The target was a DNA-binding transcriptional regulator of the MurR/RpiR family from Rhizobiaceae: MDAHSSQTTNGYPVEPPDSVEGLKALVVSRRLEFPERMRQIGMYAFQHPHQMAFMTIQEIARATGTSASSVHRFAKTFGFDDYTALRRVFQKHIALTARENDGRA

The starting binder was a nanobody, numbered here sequentially along its chain: EVQLVESGGGLVQPGGSLRLSCTTSTSIEGVRGMGWYRQAPGKQRELVASIDKNDDTIYADSMKGRFTISRDNARNTVFLEMNNLTTEDTAVYYCNAFLGESPNLAQSYWGQGTQVTVSS

The predicted pose of the binder on its target:
Amino acid sequence: MDAHSSQTTNGYPVEPPDSVEGLKALVVSRRLEFPERMRQIGMYAFQHPHQMAFMTIQEIARATGTSASSVHRFAKTFGFDDYTALRRVFQKHIALTARENDGRA
Amino acid sequence: EVQLVESGGGLVQPGGSLRLSCTTSTSIEGVRGMGWYRQAPGKQRELVASIDKNDDTIYADSMKGRFTISRDNARNTVFLEMNNLTTEDTAVYYCNAFLGESPNLAQSYWGQGTQVTVSS
Repeated sequence: MDAHSSQTTNGYPVEPPDSVEGLKALVVSRRLEFPERMRQIGMYAFQHPHQMAFMTIQEIARATGTSASSVHRFAKTFGFDDYTALRRVFQKHIALTARENDGRA
Repeated sequence: EVQLVESGGGLVQPGGSLRLSCTTSTSIEGVRGMGWYRQAPGKQRELVASIDKNDDTIYADSMKGRFTISRDNARNTVFLEMNNLTTEDTAVYYCNAFLGESPNLAQSYWGQGTQVTVSS
């Protein structure tokens, strides 16, 4: 199966994961076989999922020793339209910090 | 020590509007991002909207076009303007601030929440 340049693979959309766990499963499974730069970005994201929520592309590139284009390509590889769509997944993840310790919200 | 205080919730009729405010005890110029989340009874807390230090915003798909997030650094306050409300918007709305001197040390902080009830 091929990634579509804009969102499809073999005429079918690549469905981006909607959670950090889903993204981790795709990276770990090696179904997409990543170059070293992609793997570095993925490992950083899983070690720092809350931090990813508000990092810029340039901050991620610097933290991972990669480039802004590599970070953008990482998002595209998983079927996200852009980095903002990837960042939304991590911002949704922040909601999980509210469980037992927020005064029973 | 960081405190977030939400206000502006209440009872409103369908089609109505509310403006929520979240004021922090610290300067929001150093905040990496702030956001509004909501939790309806029996549901998980979900993202509504966020704004980062560069004023770049993200909205959940269902809120697009009805809700607007903004901030006022001088008042250490983030706002959520909610328009054309429906009963599905009934929830406790929580402010979140993501603070830290570096990306690796940043943490999120939550307010106590403000109830929004949309009912005829």

The site was largely helical. One stretch of the target presented His50, Gln51, Phe54, Met55 and Glu59, and another ran from Thr84 to Ala98. On the first stretch, the nanobody's CDR3 placed Phe98 against His50, Gln51 and Phe54, and Pro103 against Met55. The binder's Arg32 and Lys53 formed salt bridges with the target's Glu59, and its Ser50 and Asp52 lay against Phe54.

On the second stretch, CDR2 contributed a hydrogen bond from Ser50 to the target's Gln91, a salt bridge from Asp52 to Arg87, and packing from Ile58 onto Thr84, Arg87 and Arg88. The framework residues Tyr37, Arg45, Leu47 and Trp110 together covered the target's Gln91, Lys92, Ile94, Ala95 and Ala98. Framework Asp61 and Arg45 also paired with the target's Arg88 and Asp102, respectively.

All structures and outcomes were computed rather than measured, with the effect of each replacement inferred from a predicted complex. Each design was built on the best sequence up to that point, called the working design, and compared with it.

When p.Met34Gly was introduced into the starting nanobody, predicted binding was weakened. Met34, in CDR1, had only grazed the target's Phe54, and glycine did the same. Elsewhere, the binder's Ser50 lost its packing against Phe54, while the backbone of Pro103 gained a hydrogen bond to the target's Gln51. These contacts offered no clear explanation. Position 34 usually points into the core of a nanobody, so removing its side chain may have left CDR1 less well supported. Methionine was retained.

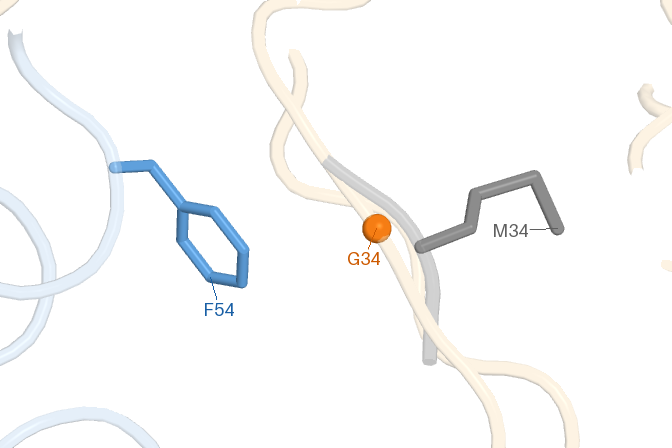
The p.Met34Gly replacement beside the target's Phe54, with the old side chain in gray, the new one in orange and target residues in blue. Dashes in these pictures mark polar contacts in a single prediction; the discussion ignores those that don't recur across predictions.

With p.Pro103Lys, predicted binding came out stronger than for the working design. Pro103, in CDR3, had rested on the target's Met55, whereas lysine made no lasting contact with the target. The new contacts appeared two residues away, where the binder's Glu101 now hydrogen-bonded to the target's His48 and packed against His48 and Gln51. Proline restricts the backbone, so replacing it plausibly let the loop settle with Glu101 within reach. A replacement can thus matter through its neighbours, and Lys103 was carried forward in the new working design.

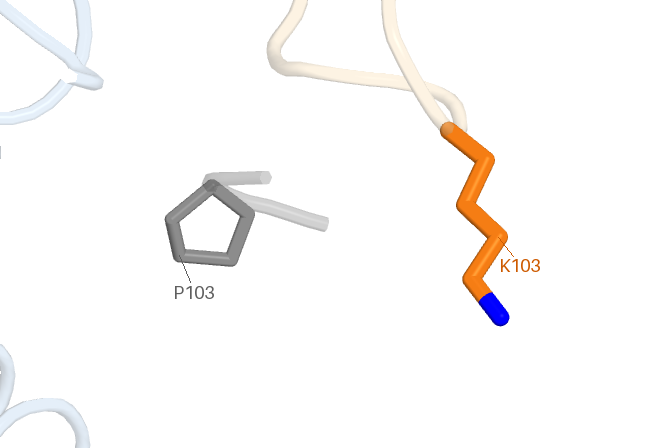
The p.Pro103Lys replacement, with the old binder laid onto the new pose and no target residue close enough to be drawn.

The next design carried p.Phe98Asn and was probably a far looser binder than the working design, according to the prediction. Phe98, in CDR3, had lain against the target's His50, Gln51 and Phe54. With asparagine there, the nanobody could not be placed on the target with confidence. A small polar amide offers little of the flat, nonpolar surface that a phenyl ring presents to histidine and phenylalanine, which likely accounted for the loss.

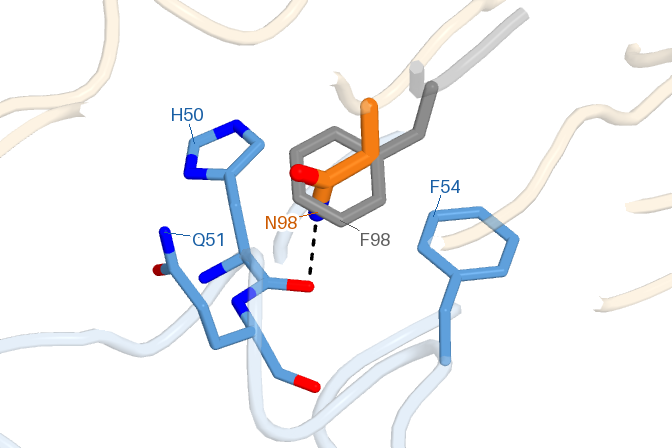
The p.Phe98Asn replacement with the target's His50, Gln51 and Phe54.

For p.Ser108Arg, predicted binding was much lower. Ser108, late in CDR3, had made only glancing contact with the target's His50, and the arginine design gave no reliable bound arrangement. A long, charged side chain may have been hard to accommodate there, or serine itself may have helped to shape the loop. A residue with little target contact is not necessarily free to change.

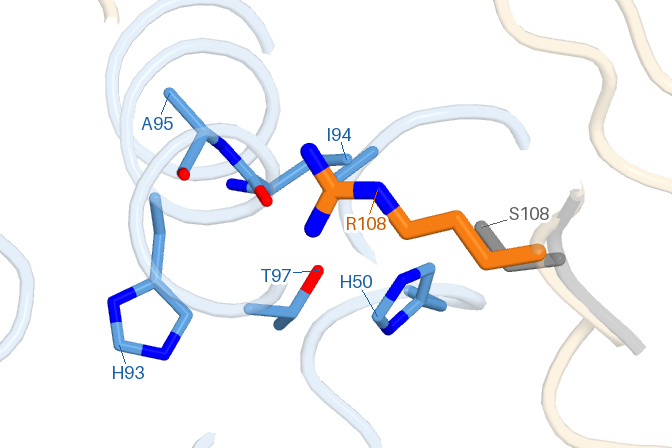
The p.Ser108Arg variant laid onto the earlier pose, with the target's His50, His93, Ile94, Ala95 and Thr97.

When p.Phe98Trp was introduced into the working design, modelled binding was greatly weakened. Tryptophan packed against the same target residues as phenylalanine had, namely His50, Gln51 and Phe54, although the binder's Ser50 lost touch with Phe54. So small a change in contacts did not explain so large a drop. Together with the asparagine result, it suggested that position 98 needed a ring of the right size and shape, and that aromatic character alone was insufficient.

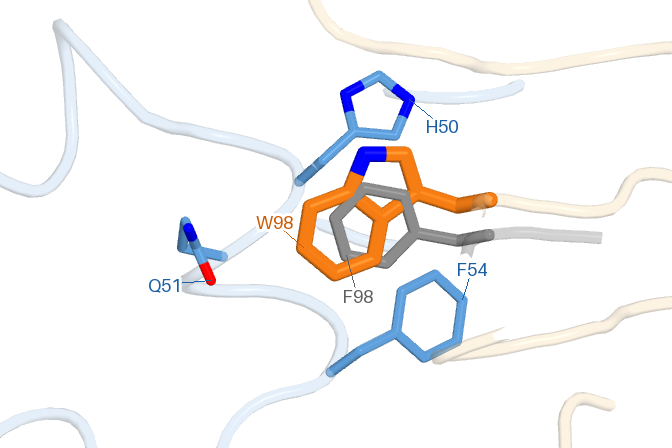
The p.Phe98Trp replacement with the target's His50, Gln51 and Phe54.

With p.Arg32Asn, computed binding came out far weaker than for the working design. Arg32, in CDR1, had formed a salt bridge with the target's Glu59. Asparagine, shorter and uncharged, merely brushed the target's Phe54. The nanobody also shifted on the target, and its Glu101 lost its hold on His48 and Gln51. The charge pair may therefore have helped to position the whole binder as well as supplying local attraction.

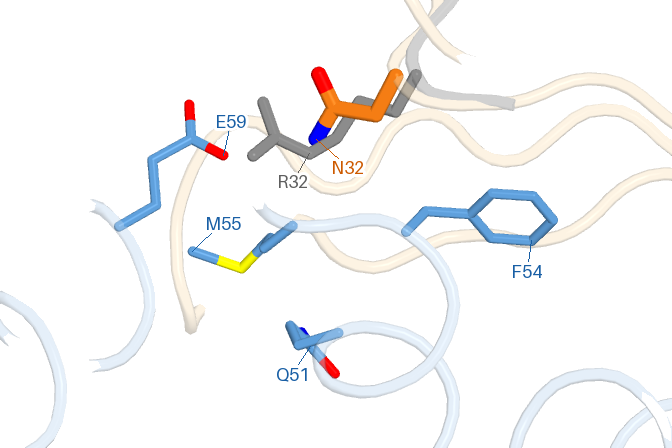
The p.Arg32Asn replacement with the target's Gln51, Phe54, Met55 and Glu59.

Next came p.Arg32Val + p.Glu101Asn, predicted to be much looser than the working design. No dependable complex emerged. Valine could not reproduce the salt bridge from the binder's Arg32 to the target's Glu59, and asparagine lacked the reach and charge of Glu101, which had engaged the target's His48 and Gln51. Either loss could have mattered, and this design could not separate them.

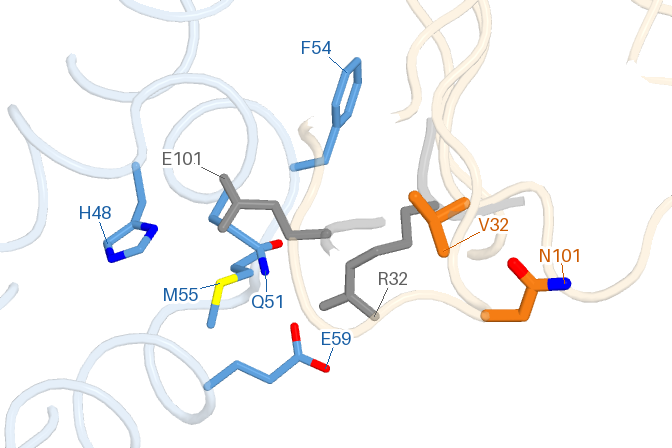
The p.Arg32Val + p.Glu101Asn variant laid onto the earlier pose, with the target's His48, Gln51, Phe54, Met55 and Glu59.

For p.Ser108Gly, expected binding was sharply lower. The faint contact between the binder's Ser108 and the target's His50 disappeared, the nanobody moved, and its Glu101 came away from His48 and Gln51. Since both a larger and a smaller residue had now fared poorly at position 108, crowding could not be the whole explanation. More plausibly, serine supported a CDR3 conformation that neither arginine nor flexible glycine maintained.

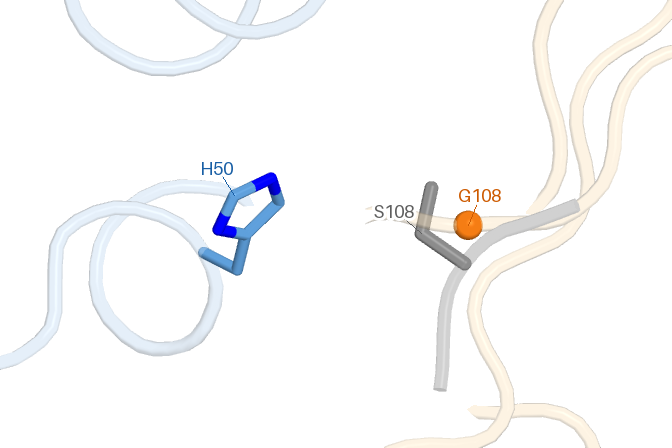
The p.Ser108Gly replacement beside the target's His50.

When p.Arg32Tyr was introduced, predicted binding was weakened. The salt bridge to the target's Glu59 gave way to packing of the tyrosine against the target's Met55. The penalty was smaller than with asparagine, perhaps because an aromatic ring against methionine recovered some useful contact. Even so, neutral packing did not appear to compensate for the charge pair, and Arg32 stayed.

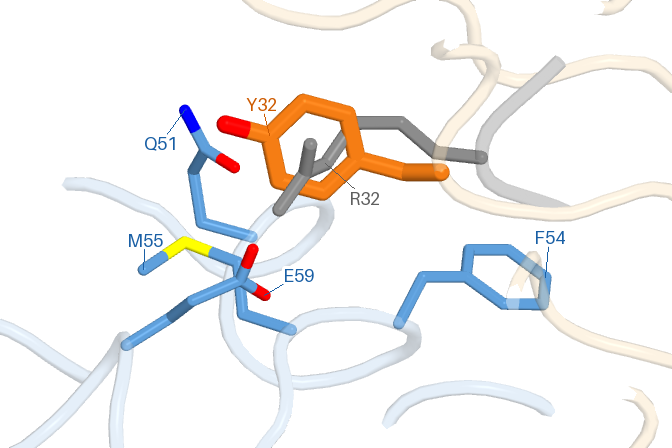
The p.Arg32Tyr replacement with the target's Gln51, Phe54, Met55 and Glu59.

With p.Ile58Tyr + p.Ala106Ser, modelled binding came out far weaker than for the working design. In the working design, Ile58 of CDR2 nestled against the target's Thr84, Arg87, Arg88 and Gln91, while Ala106 of CDR3 rested on His50. The variant had no trustworthy placement. Tyrosine may have been too bulky for a spot where isoleucine met the aliphatic parts of polar side chains, or serine may have put a hydroxyl where a methyl suited better. Neither replacement was tested alone.

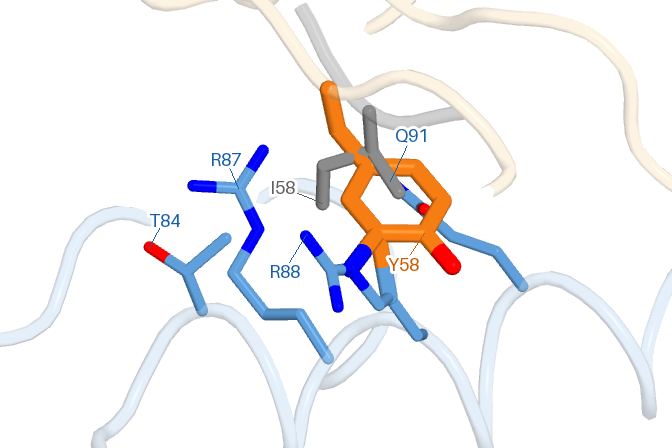
The p.Ile58Tyr replacement with the target's Thr84, Arg87, Arg88 and Gln91.

The design with p.Ala106Leu + p.Ser108Asn was likely, on the prediction, to be far looser than the working design. Both CDR3 positions had faced the target's His50, with Ala106 packed against it and Ser108 just reaching it. Once both were enlarged, the binding mode became uncertain. Crowding or a change in loop shape could have been responsible, though the effect could not be assigned to either residue.

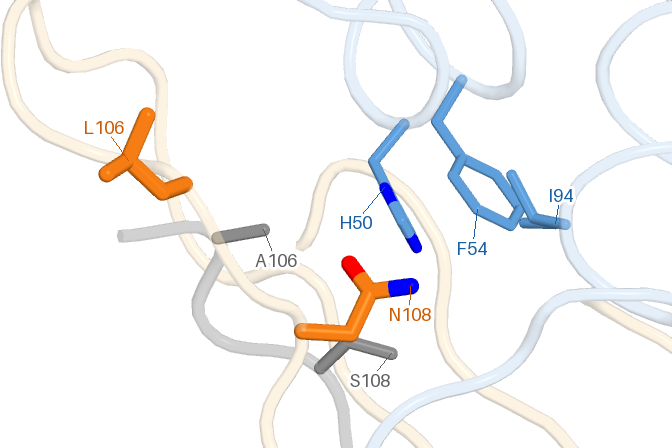
The p.Ala106Leu + p.Ser108Asn replacements with the target's His50, Phe54 and Ile94.

For p.Glu101Val, computed binding was much lower. Valine kept the packing against the target's Gln51 but lost both the hydrogen bond and the packing that glutamate had made with His48. New contacts formed elsewhere, as the binder's Phe98 reached Met55 and its Ser108 hydrogen-bonded to and packed against His50. These evidently did not offset the loss, which suggested that a long side chain able to accept a hydrogen bond from His48 was particularly valuable.

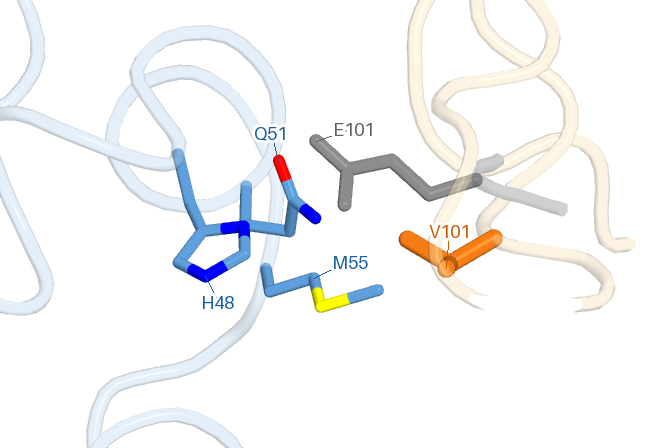
The p.Glu101Val replacement with the target's His48, Gln51 and Met55.

When p.Gly33Ile + p.Ser50Arg was introduced into the working design, predicted binding was severely weakened. Gly33, in CDR1, had skimmed the target's Phe54, while Ser50, in CDR2, had packed against that ring and hydrogen-bonded to Gln91. The variant could not be positioned with any certainty. Both replacements added considerable bulk where the two proteins approached closely, so either might have held them apart.

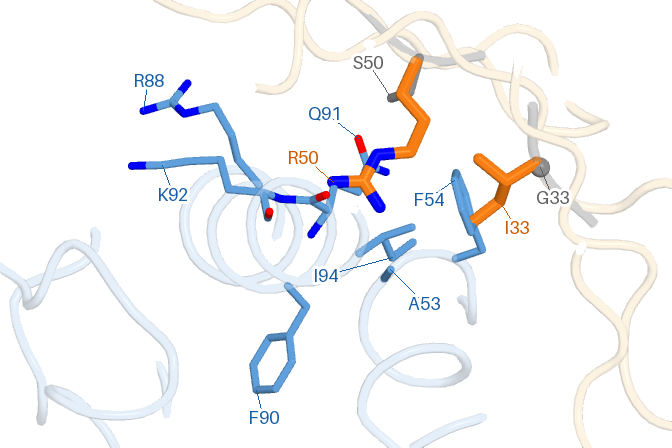
The p.Gly33Ile + p.Ser50Arg variant laid onto the earlier pose, with target residues including Ala53, Phe54, Gln91 and Ile94.

With p.Gly33Gln + p.Ser50Thr, expected binding came out much weaker than for the working design. Again, no convincing complex was obtained. Threonine preserved the hydroxyl group that the binder's Ser50 had offered to the target's Gln91, but added a methyl branch, and glutamine put a long side chain where glycine had none. Both paired designs were consistent with limited room near the target's Phe54, without showing which position was the more sensitive.

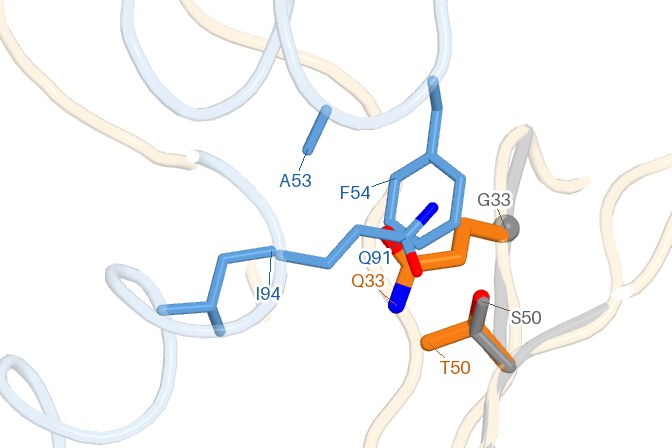
The p.Gly33Gln + p.Ser50Thr variant laid onto the earlier pose, with the target's Ala53, Phe54, Gln91 and Ile94.

Then came p.Met34Ile + p.Asn96Phe, predicted to be tighter than the working design. Isoleucine at position 34 only grazed the target's Phe54, as methionine had. At the base of CDR3, Asn96 had scarcely reached the target's Ile94, whereas phenylalanine packed against both Phe54 and Ile94. The backbone of the binder's Tyr59 also gained a hydrogen bond to the target's Arg88, while Ser50 lost its packing on Phe54 and Trp110 its packing on Ala95.

A ring spanning two hydrophobic target residues was an appealing explanation, but isoleucine might also have helped by supporting CDR1 from within. Neither replacement was isolated, so the credit belonged to the pair, and both were carried forward.

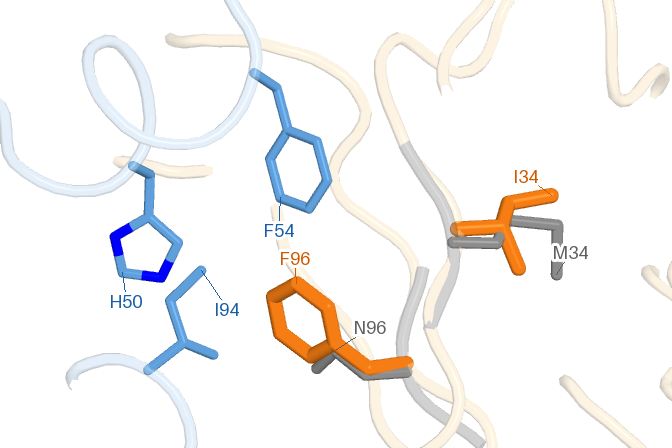
The p.Met34Ile + p.Asn96Phe replacements with the target's His50, Phe54 and Ile94.

For p.Phe98Glu, predicted binding was far lower. The packing of the binder's Phe98 against the target's His50, Gln51 and Phe54 was no longer possible in the same form, and no reliable complex was found. A carboxylate is costly to bury against a nonpolar ring. As with asparagine and tryptophan, the result pointed to a position closely fitted to phenylalanine.

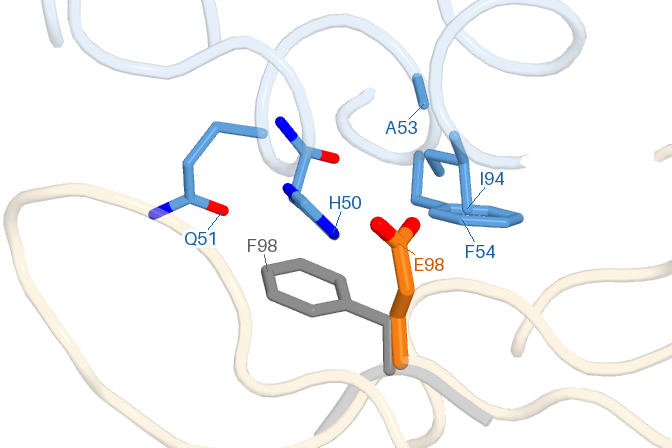
The p.Phe98Glu variant laid onto the earlier pose, with the target's His50, Gln51, Ala53, Phe54 and Ile94.

The best design overall carried p.Met34Ile + p.Asn96Phe + p.Pro103Lys. It had a confidently modelled interface and was predicted to bind far better than the starting nanobody.

Its sequence was: EVQLVESGGGLVQPGGSLRLSCTTSTSIEGVRGIGWYRQAPGKQRELVASIDKNDDTIYADSMKGRFTISRDNARNTVFLEMNNLTTEDTAVYYCFAFLGESKNLAQSYWGQGTQVTVSS

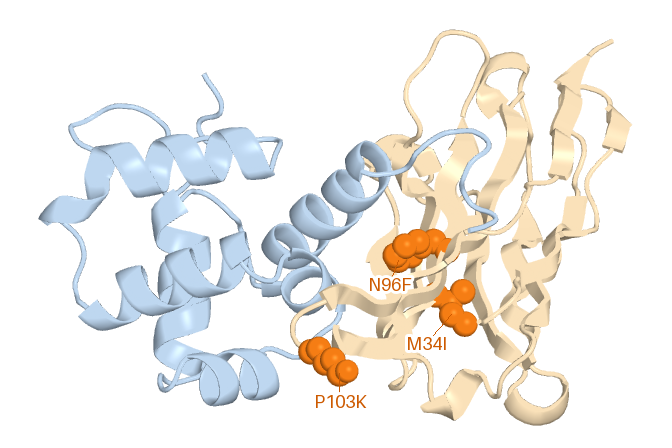
The whole final complex, with the target in pale blue, the binder in pale orange and the side chains that differ from the start as orange spheres.

Against this target, the predictions favored aromatic packing around Phe54, flanked by specific polar contacts. On the binder, that meant phenylalanine at position 98 against the target's His50, Gln51 and Phe54, and phenylalanine at 96 against Phe54 and Ile94, the latter tested only together with isoleucine at 34. They also favored a long, positive arginine at 32 for the target's Glu59 and glutamate at 101 for its His48, with lysine in place of proline at 103 apparently allowing that reach.

The rest of the modelled interface rested on the binder's Ser50 hydrogen-bonding to Gln91, Asp52 pairing with Arg87, Ile58 packing along Thr84 to Gln91, and the Tyr59 backbone meeting Arg88. Framework Tyr37, Arg45, Leu47 and Trp110 covered the target from Gln91 to Ala98, though they were never varied.

The predictions disfavored polar, charged or larger residues at binder position 98, neutral ones at 32, valine at 101, glycine at 34, and either arginine or glycine in place of Ser108. They also favored keeping Gly33, Ser50 and Ala106 small and leaving Ile58 in place, although that evidence came only from paired replacements.